# Fitting a helical minibinder to a Prevotellaceae PKD domain-containing protein

A site made of β-strands and their connecting loops poses a mixed chemical problem. Nonpolar side chains lie beside hydroxyls and backbone amides, so a helix that covers the former must also compensate the latter for the water they lose. An 89-residue minibinder faced such a surface on a PKD domain-containing protein from Prevotellaceae.

Target sequence: MTIDFDFTVAINDIAPGTVSIINKSKGGSQYEWTFEGGIPSTSNQQHPGTITFADGGEHKIHLRVFNGSKYEERTKTLTLQPPIQADF

Starting binder sequence: SVLRYIFYLIAVIIIQIGTFIASMGVLMEDFMEAAKGAKKGSKAAAKKAKKTVQDMKNNTNNHLKQLRNTIKELKKAMKLYKKLKKLLQ

Predicted complex (target, then binder):
């Protein structure tokens, strides 16, 4: 069993930002995602699609992959710039 | 600006389509590997192949939901832009 995933931020690194998630893990049967500060904030799908982060700063993307009773886990960090607003 | 938000939503739609294509590619590879094992008589591989087909269906439904939500937001933003443009005339 191998655990890996990629994420790609949309055309800007400024909040709000939309992130594409691609699960590259192999040999897993169940998946648990946590997207710190994301919408949605969790997912149990192999391929969660896109996640939206409204706030700037650091967001942790955590994956746990199960193969029966055993699991592997991995965390990657996304950092978004705060919104550049004319209305502040 | 509303126009900047519209371009952002168009970019999100493009990313959502690309994400769907990439994720279906991964699932297709998983299916082909499982089907190969099933042809060799592995019951575990046959079960995996069946599950992978269901995962493709669920993946399609999830991506369609996300895309519909983004298109809904785009329609709202375009309607607002047309209203603002009229007020400037």
């Amino acid at each position: 069993m191998t655990i890996d995933f990629d994420f790609t931020v949309a055309i800007n690194d400024i909040a709000p930002g939309t992130v594409s998630i691609i699960n590259k893990s192999k040999g897993g049967s169940q998946y648990e995602w946590t997207f710190e500060g994301g919408i949605p904030s969790t997912s149990n799908q192999q391929h969660p699609g896109t996640i939206t982060f409204a706030d700037g700063g650091e967001h942790k993307i955590h994956l746990r992959v199960f193969n029966g009773s055993k699991y592997e886990e991995r965390t990657k960090t996304l950092t978004l710039q705060p919104p550049i607003q004319a209305d502040f | 600006s509303v126009l900047r938000y519209i371009f952002y939503l168009i970019a999100v739609i493009i990313i959502q389509i690309g994400t769907f294509i990439a994720s279906m590619g991964v699932l297709m590879e998983d299916f082909m590997e499982a089907a190969k094992g099933a042809k060799k008589g592995s019951k575990a591989a046959a079960k995996k192949a069946k599950k992978t087909v269901q995962d493709m269906k669920n993946n399609t439904n999830n991506h369609l939901k996300q895309l519909r939500n983004t298109i809904k937001e785009l329609k709202k933003a375009m309607k607002l832009y047309k209203k603002l443009k009229k007020l400037l005339q």

All structures and binding effects described here were computed, and none has been tested by experiment. Each mutant was built from, and compared with, the working design, meaning the best sequence up to that point.

## S23Q

S23Q, in helix 1, reduced predicted binding. Serine had rested against target H47. Glutamine kept that contact, reached target I22, and hydrogen-bonded to target H47 and the N23 backbone. Nearby, binder N59 and N62 gained contacts with target H47, but binder V26 lost that residue and N62 lost target Q45. These losses may have offset the gains, although the contacts gave no clear explanation. The starting sequence remained the working design.

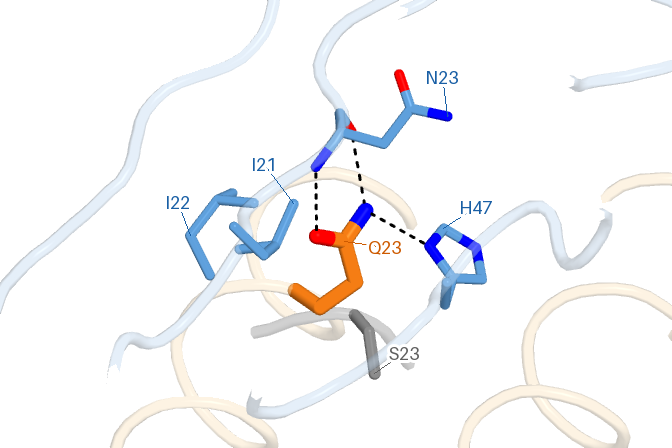
S23Q beside target I21, I22, N23 and H47, with the old side chain in gray, the new one in orange and target residues in blue. Dashes in these pictures mark polar contacts in a single prediction; a bond that most other predictions lack is treated as absent in the text.

## Y5R/S23Q

With Y5R/S23Q, predicted affinity decreased sharply. In helix 1, Y5 had made no stable target contact, while S23 had touched target H47. The mutant could not be placed reliably on the target, so no particular interaction could be blamed, and the pair was dropped.

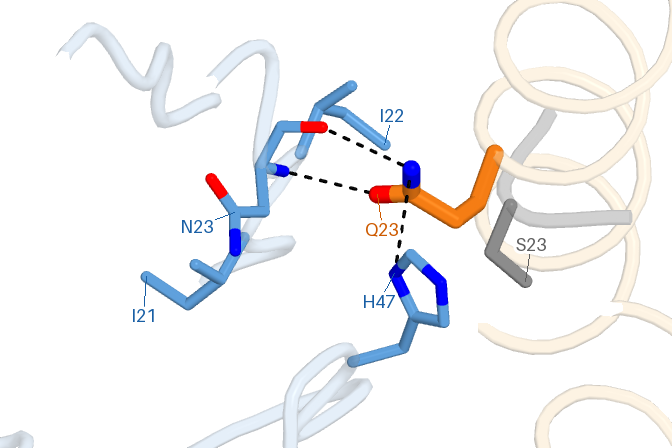
S23Q shown with target I21, I22, N23 and H47.

## Y5R/D55G

Y5R/D55G improved predicted binding and became the working design. Neither tyrosine nor arginine at binder position 5 engaged the target consistently. In helix 2, D55 had only grazed target Q46, and glycine made no lasting contact. Both substitutions made the binder's net charge more positive, which might have mattered, but direct contacts did not explain the gain and neither substitution could be credited alone.

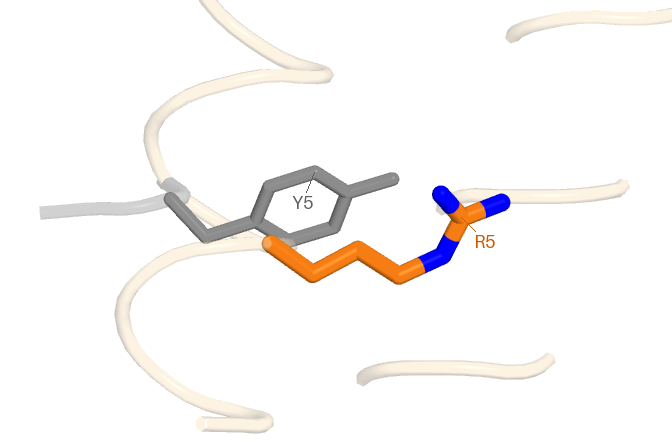
Y5R, with no target residue near enough to be drawn.

## Y8H/N59L

The modelled interface deteriorated with Y8H/N59L, and neither substitution was kept. Y8, in helix 1, had lain against target I11 and P16 and hydrogen-bonded to target T18. The shorter histidine retained only I11. In helix 2, leucine made fuller contact with target H47 than N59 had. Losing tyrosine's reach and hydroxyl was a plausible cost, though the leucine may also have contributed.

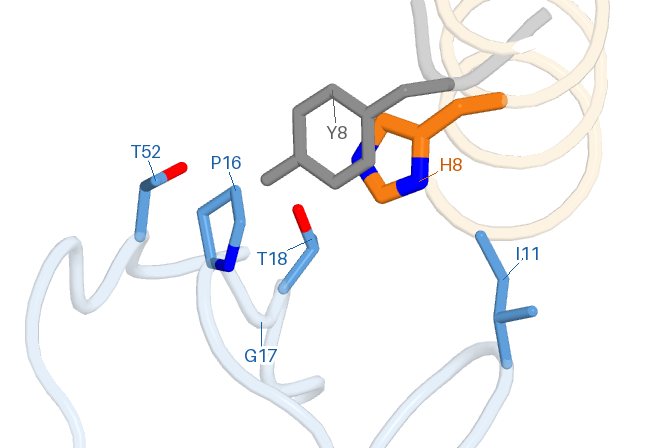
Y8H near target I11, P16, T18 and T52.

## Q54K/N59F

Q54K/N59F, both in helix 2, greatly reduced predicted binding and was discarded. Position 54 stayed out of contact. Phenylalanine settled against target H47, which N59 had merely brushed, but binder Q16 lost its packing against target T50 and binder N62 lost its hydrogen bond to the target P48 backbone. The bulky ring may have disturbed the fit along this loop.

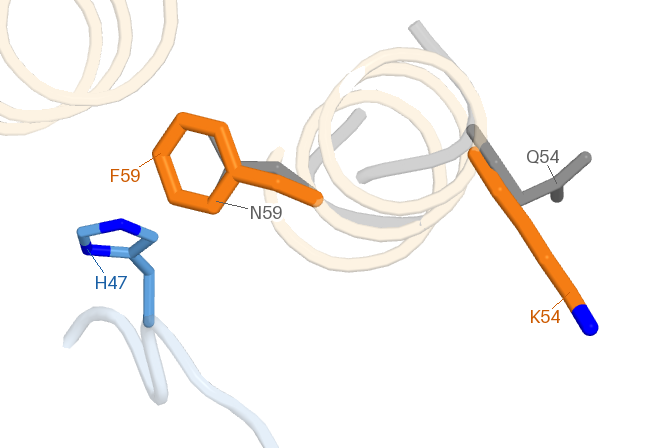
N59F and Q54K shown with target H47.

## N62P

Predicted affinity decreased with N62P, so asparagine stayed. In helix 2, N62 had touched target Q45 and hydrogen-bonded to the backbone of target H47 and P48. Proline kept only the Q45 contact, while binder H63 gained contact with target H47. Proline has no side-chain amide and tends to distort helices, and either property could account for the result.

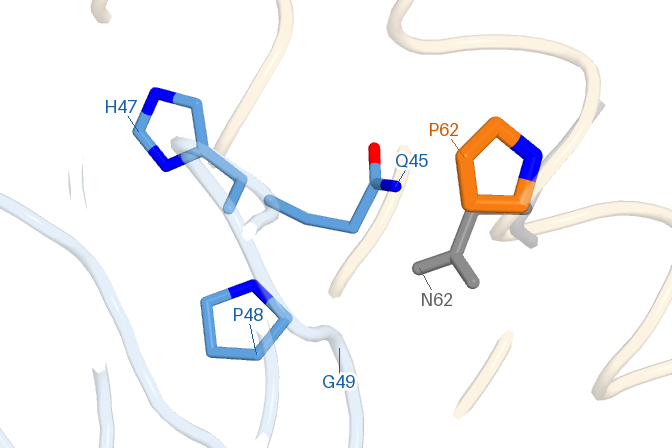
N62P beside target Q45, H47, P48 and G49.

## S23L

S23L reduced predicted binding and was not adopted. Leucine added target I22 to serine's contact with H47, and binder I15 gained target T18. However, binder A22 lost target I22, binder Y8 lost target I11, and binder Q16 lost its hydrogen bond to target T50. The added nonpolar bulk apparently came at the expense of contacts along helix 1.

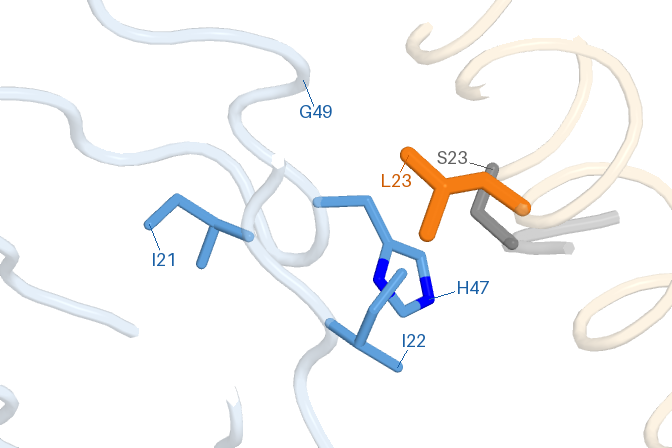
S23L near target I21, I22, H47 and G49.

## A22Q/K48E

The modelled interface improved with A22Q/K48E, and both substitutions entered the working design. In helix 1, glutamine lay against target I22 as alanine had, while position 48 in helix 2 had no persistent contact before or after. Binder A11 gained target I14, binder I15 exchanged target A10 for T18, and binder Y8 lost its contact with target I11 and its hydrogen bond to T18. Glutamine may have covered I22 more fully, or the charge reversal may have helped at a distance, but the pair did not separate these possibilities.

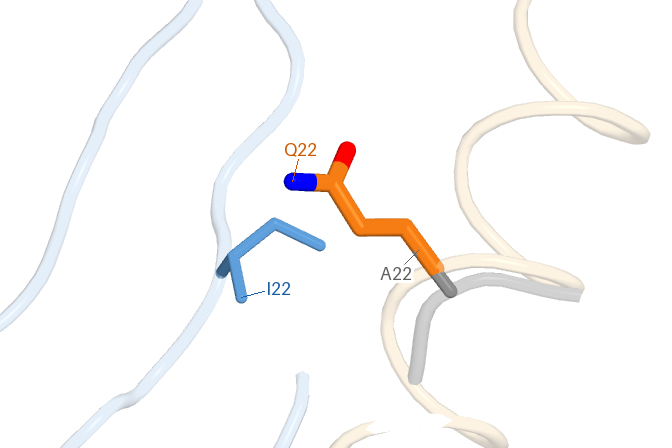
A22Q beside target I22.

## L3F/Q66E

Predicted binding was strongly reduced by L3F/Q66E, which was set aside. Position 3 in helix 1 remained out of contact. In helix 2, Q66 had touched target G49 and hydrogen-bonded to target T50 and the backbone of P48 and T50. Glutamate retained only the T50 bonds. Binder N62 also lost its bond to P48, although binder I15 regained target A10. A carboxylate cannot donate a hydrogen bond to a backbone carbonyl as an amide can, which offered a likely explanation.

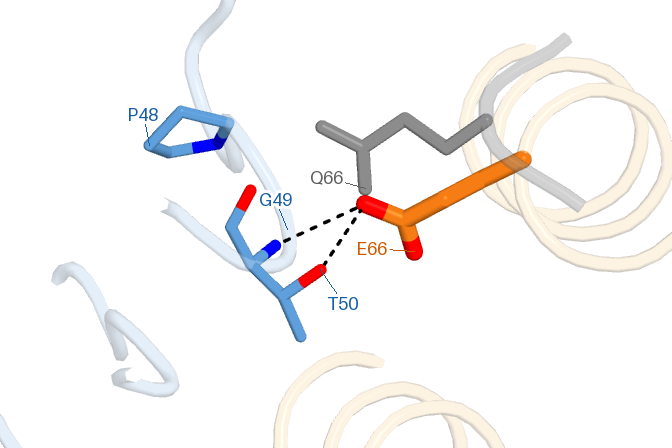
Q66E beside target P48, G49 and T50.

## F7L/I15A

F7L/I15A left predicted binding essentially unchanged, and the working design stood. Both positions lay in helix 1, where residue 7 made no regular target contact. I15 had leaned on target T18, whereas alanine only skimmed target A10 and S20. Binder Y8 and A11 gained target I11 while losing target A15 and I14, respectively, and Y8 recovered its hydrogen bond to T18. This rearrangement may have compensated for the smaller side chain.

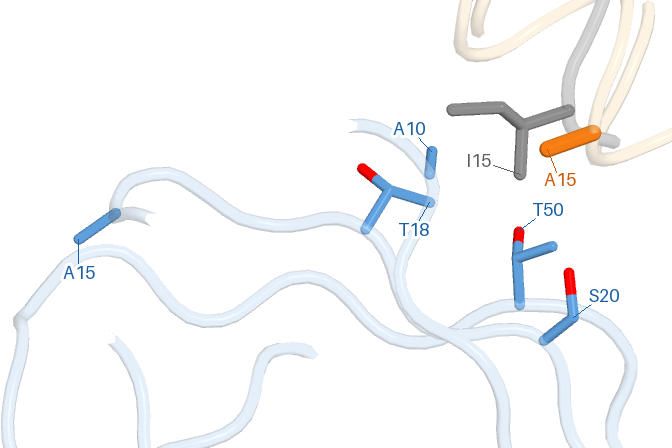
I15A near target A10, A15, T18, S20 and T50.

## S23Q

On the background of Y5R/A22Q/K48E/D55G, S23Q increased predicted affinity and was carried forward. Glutamine again extended serine's contact with target H47 to I22 and hydrogen-bonded to target H47 and the N23 backbone. This time, binder Y8 also gained hydrogen bonds to target T18 and the P16 backbone, and binder I15 regained target A10. Binder Y8, A11 and V26 lost target A15, I14 and H47, respectively.

The same local contacts had accompanied reduced predicted binding in the starting design. Their value therefore seemed to depend on how the rest of the binder settled around them.

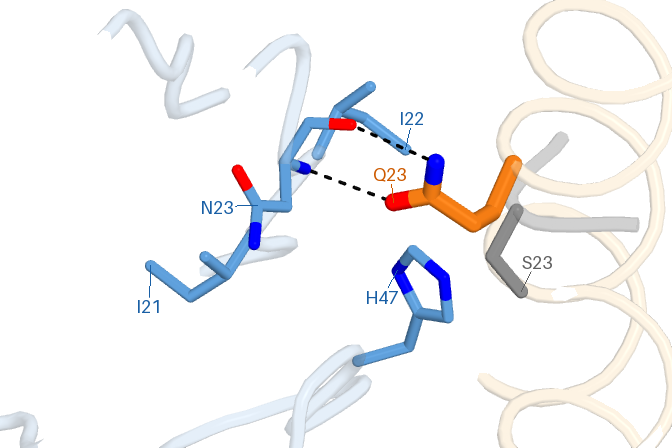
S23Q beside target I21, I22, N23 and H47.

## Q23S/E48K

The double reversion Q23S/E48K reduced predicted binding, so Q23 and E48 stayed. Serine kept only its packing against target H47, and lysine lost glutamate's glancing contacts with target K26 and G27. Binder V26 recovered H47, but hydrogen bonds from binder K51 to the target G27 backbone and from binder N58 to target Q46 disappeared. The result agreed with the benefit just seen for Q23 but left the role of position 48 unresolved.

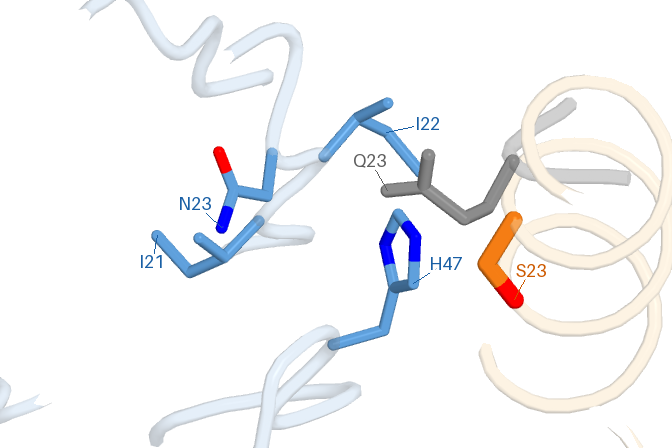
Q23S shown with target I21, I22, N23 and H47.

## Q66Y

With Q66Y, the modelled interface deteriorated severely, and glutamine was retained. Tyrosine lay across target P48 and G49 and hydrogen-bonded to the target H47 backbone, but gave up glutamine's bonds to P48 and T50. Despite new contacts elsewhere, binder Y8 and N62 lost their backbone bonds to target P16 and P48, and binder Q16 lost target T50. The ring was probably a poor substitute for a compact amide that could bridge the loop.

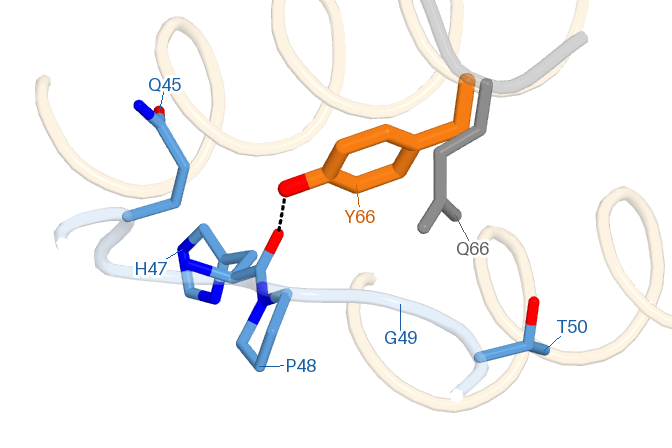
Q66Y near target Q45, H47, P48, G49 and T50.

## N59Q

N59Q decreased predicted affinity and was not kept. Both amides rested against target H47, and no other contact changed. The extra methylene may have fitted less comfortably, but the contacts did not reveal a cause.

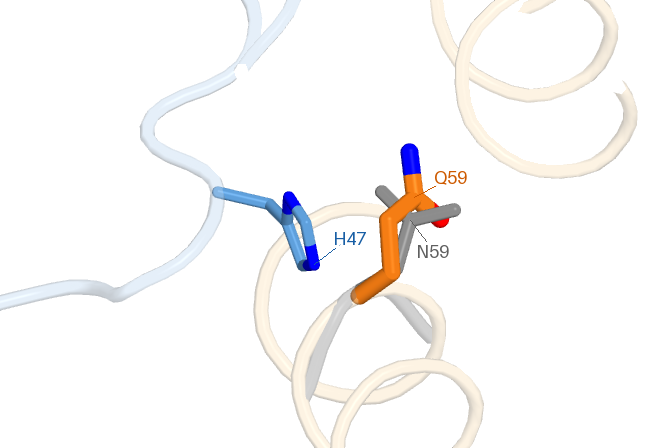
N59Q beside target H47.

## I15Y

A large decrease in predicted affinity followed I15Y, so isoleucine stayed. It had touched target A10 and I11. Tyrosine spread over target V9, A10, T18, V19, S20 and T50, hydrogen-bonding to target T8 and the backbone of T8, A10 and S20. Meanwhile, binder Y8 and N58 lost their hydrogen bonds to target P16 and Q46. Accommodating the ring may have strained the wider interface despite the many local contacts.

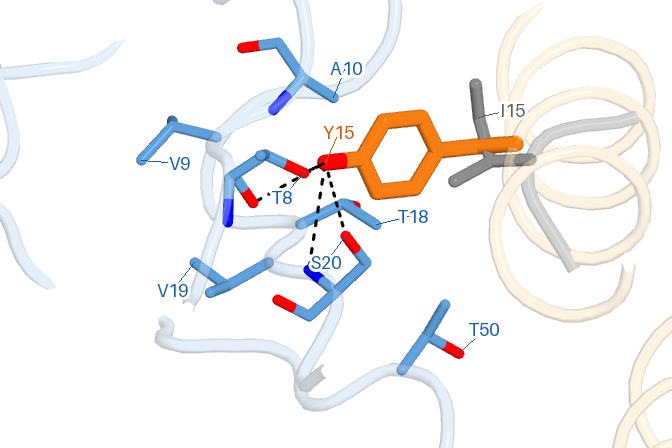
I15Y among target T8, V9, A10, T18, V19, S20 and T50.

## Q16G/E33Q

Q16G/E33Q, both in helix 1, greatly reduced predicted binding and was dropped. Q16 had rested on target T50, and E33 had formed a salt bridge with target K26. No dependable binding geometry emerged for the mutant. Glycine removed a side chain and could have weakened the helix, while glutamine removed a complementary charge, so either or both may have been responsible.

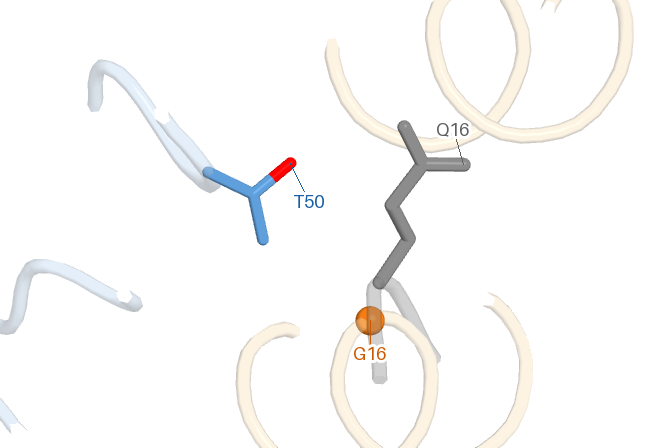
Q16G shown with target T50.

## R4M/I15V

Predicted affinity was about the same with R4M/I15V, and the working design was kept. Near the start of helix 1, methionine preserved arginine's contact with target F88 but lost its hydrogen bond to the target A86 backbone. Valine touched target A10 and I11 just as isoleucine had. Preserving the packing appeared to be sufficient in this pair.

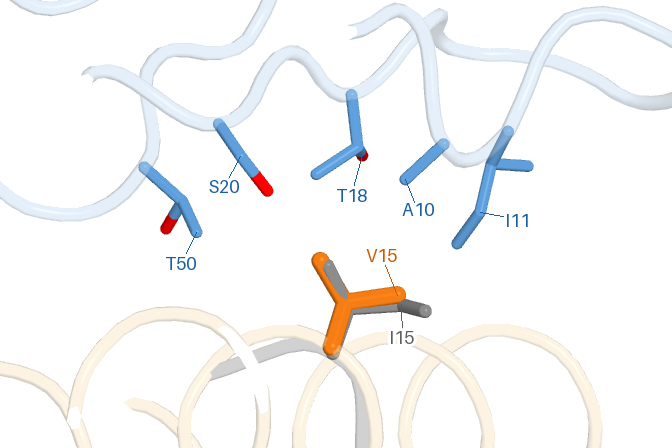
I15V near target A10, I11, T18, S20 and T50.

## M28I/Q66K

The modelled interface deteriorated markedly with M28I/Q66K, which was not adopted. Position 28 in helix 1 stayed out of contact. Lysine kept hydrogen bonds to the backbone of target P48 and T50 but lost the bond to the T50 side chain. Binder Y8 lost its bond to target P16, binder Q16 lost target T50, and binder K51 shifted its backbone bond from target G27 to G28. Lysine can donate hydrogen bonds but cannot accept them, so it may have filled only part of glutamine's role.

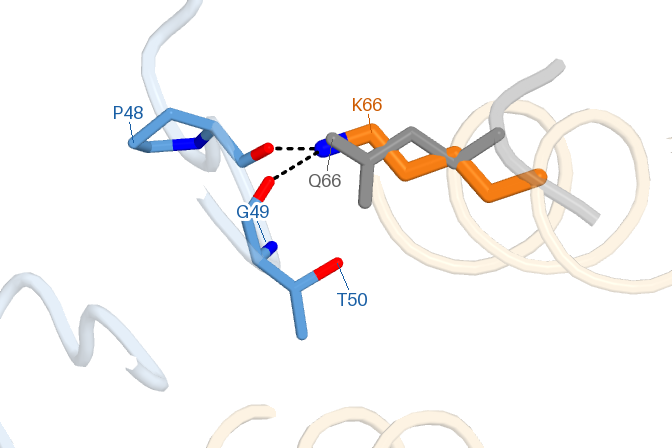
Q66K beside target P48, G49 and T50.

## The final design: Y5R/A22Q/S23Q/K48E/D55G

The best design overall carried Y5R/A22Q/S23Q/K48E/D55G. Its predicted binding was greatly improved over the start, and its interface was modelled with confidence.

Final binder sequence: SVLRRIFYLIAVIIIQIGTFIQQMGVLMEDFMEAAKGAKKGSKAAAKEAKKTVQGMKNNTNNHLKQLRNTIKELKKAMKLYKKLKKLLQ

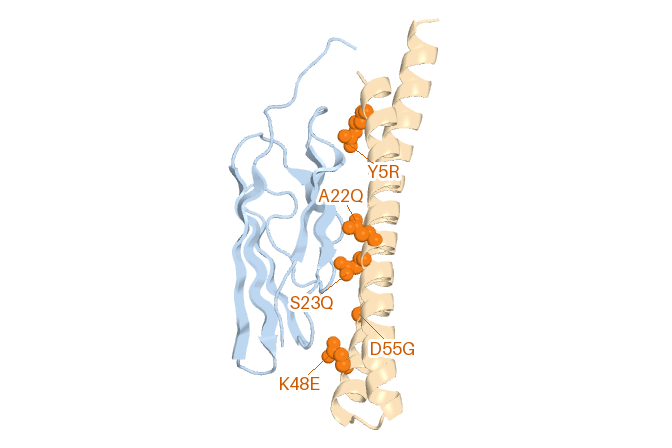
The whole final complex, with the target in pale blue, the binder in pale orange and side chains that differ from the start as orange spheres.

## What this target wants from a binder

On helix 2, the predictions favored neutral amides facing the target stretch from Q45 to T50. Binder N62 and Q66 bonded to its backbone, N58 bonded to target Q46, and N59 lay against target H47. Every mutant that replaced N59, N62 or Q66 had reduced predicted binding, with consistently large losses for those involving Q66.

On helix 1, the favored arrangement combined packing with hydrogen bonds. Binder Y8 spanned target I11, P16 and T18, Q16 covered target T50, and T19, which was never varied, bonded to target S20. Binder position 15 suited a small or medium aliphatic side chain. Binder Q22 and Q23 met target I22, with Q23 also reaching N23 and H47, although it helped only after other substitutions were in place. At the ends of this surface, binder R4 touched target F88, and the acidic D30 and E33 paired with target K26.

The predictions argued against tyrosine at binder positions 15 and 66, proline at 62, leucine at 23 and glutamine at 59. Paired substitutions also cast doubt on a charge at 66, bulky nonpolar residues at 59, histidine at 8, glycine at 16 and loss of the acid at 33. Overall, they favored side chains that preserved the surrounding hydrogen bonds over those that simply touched more of the target.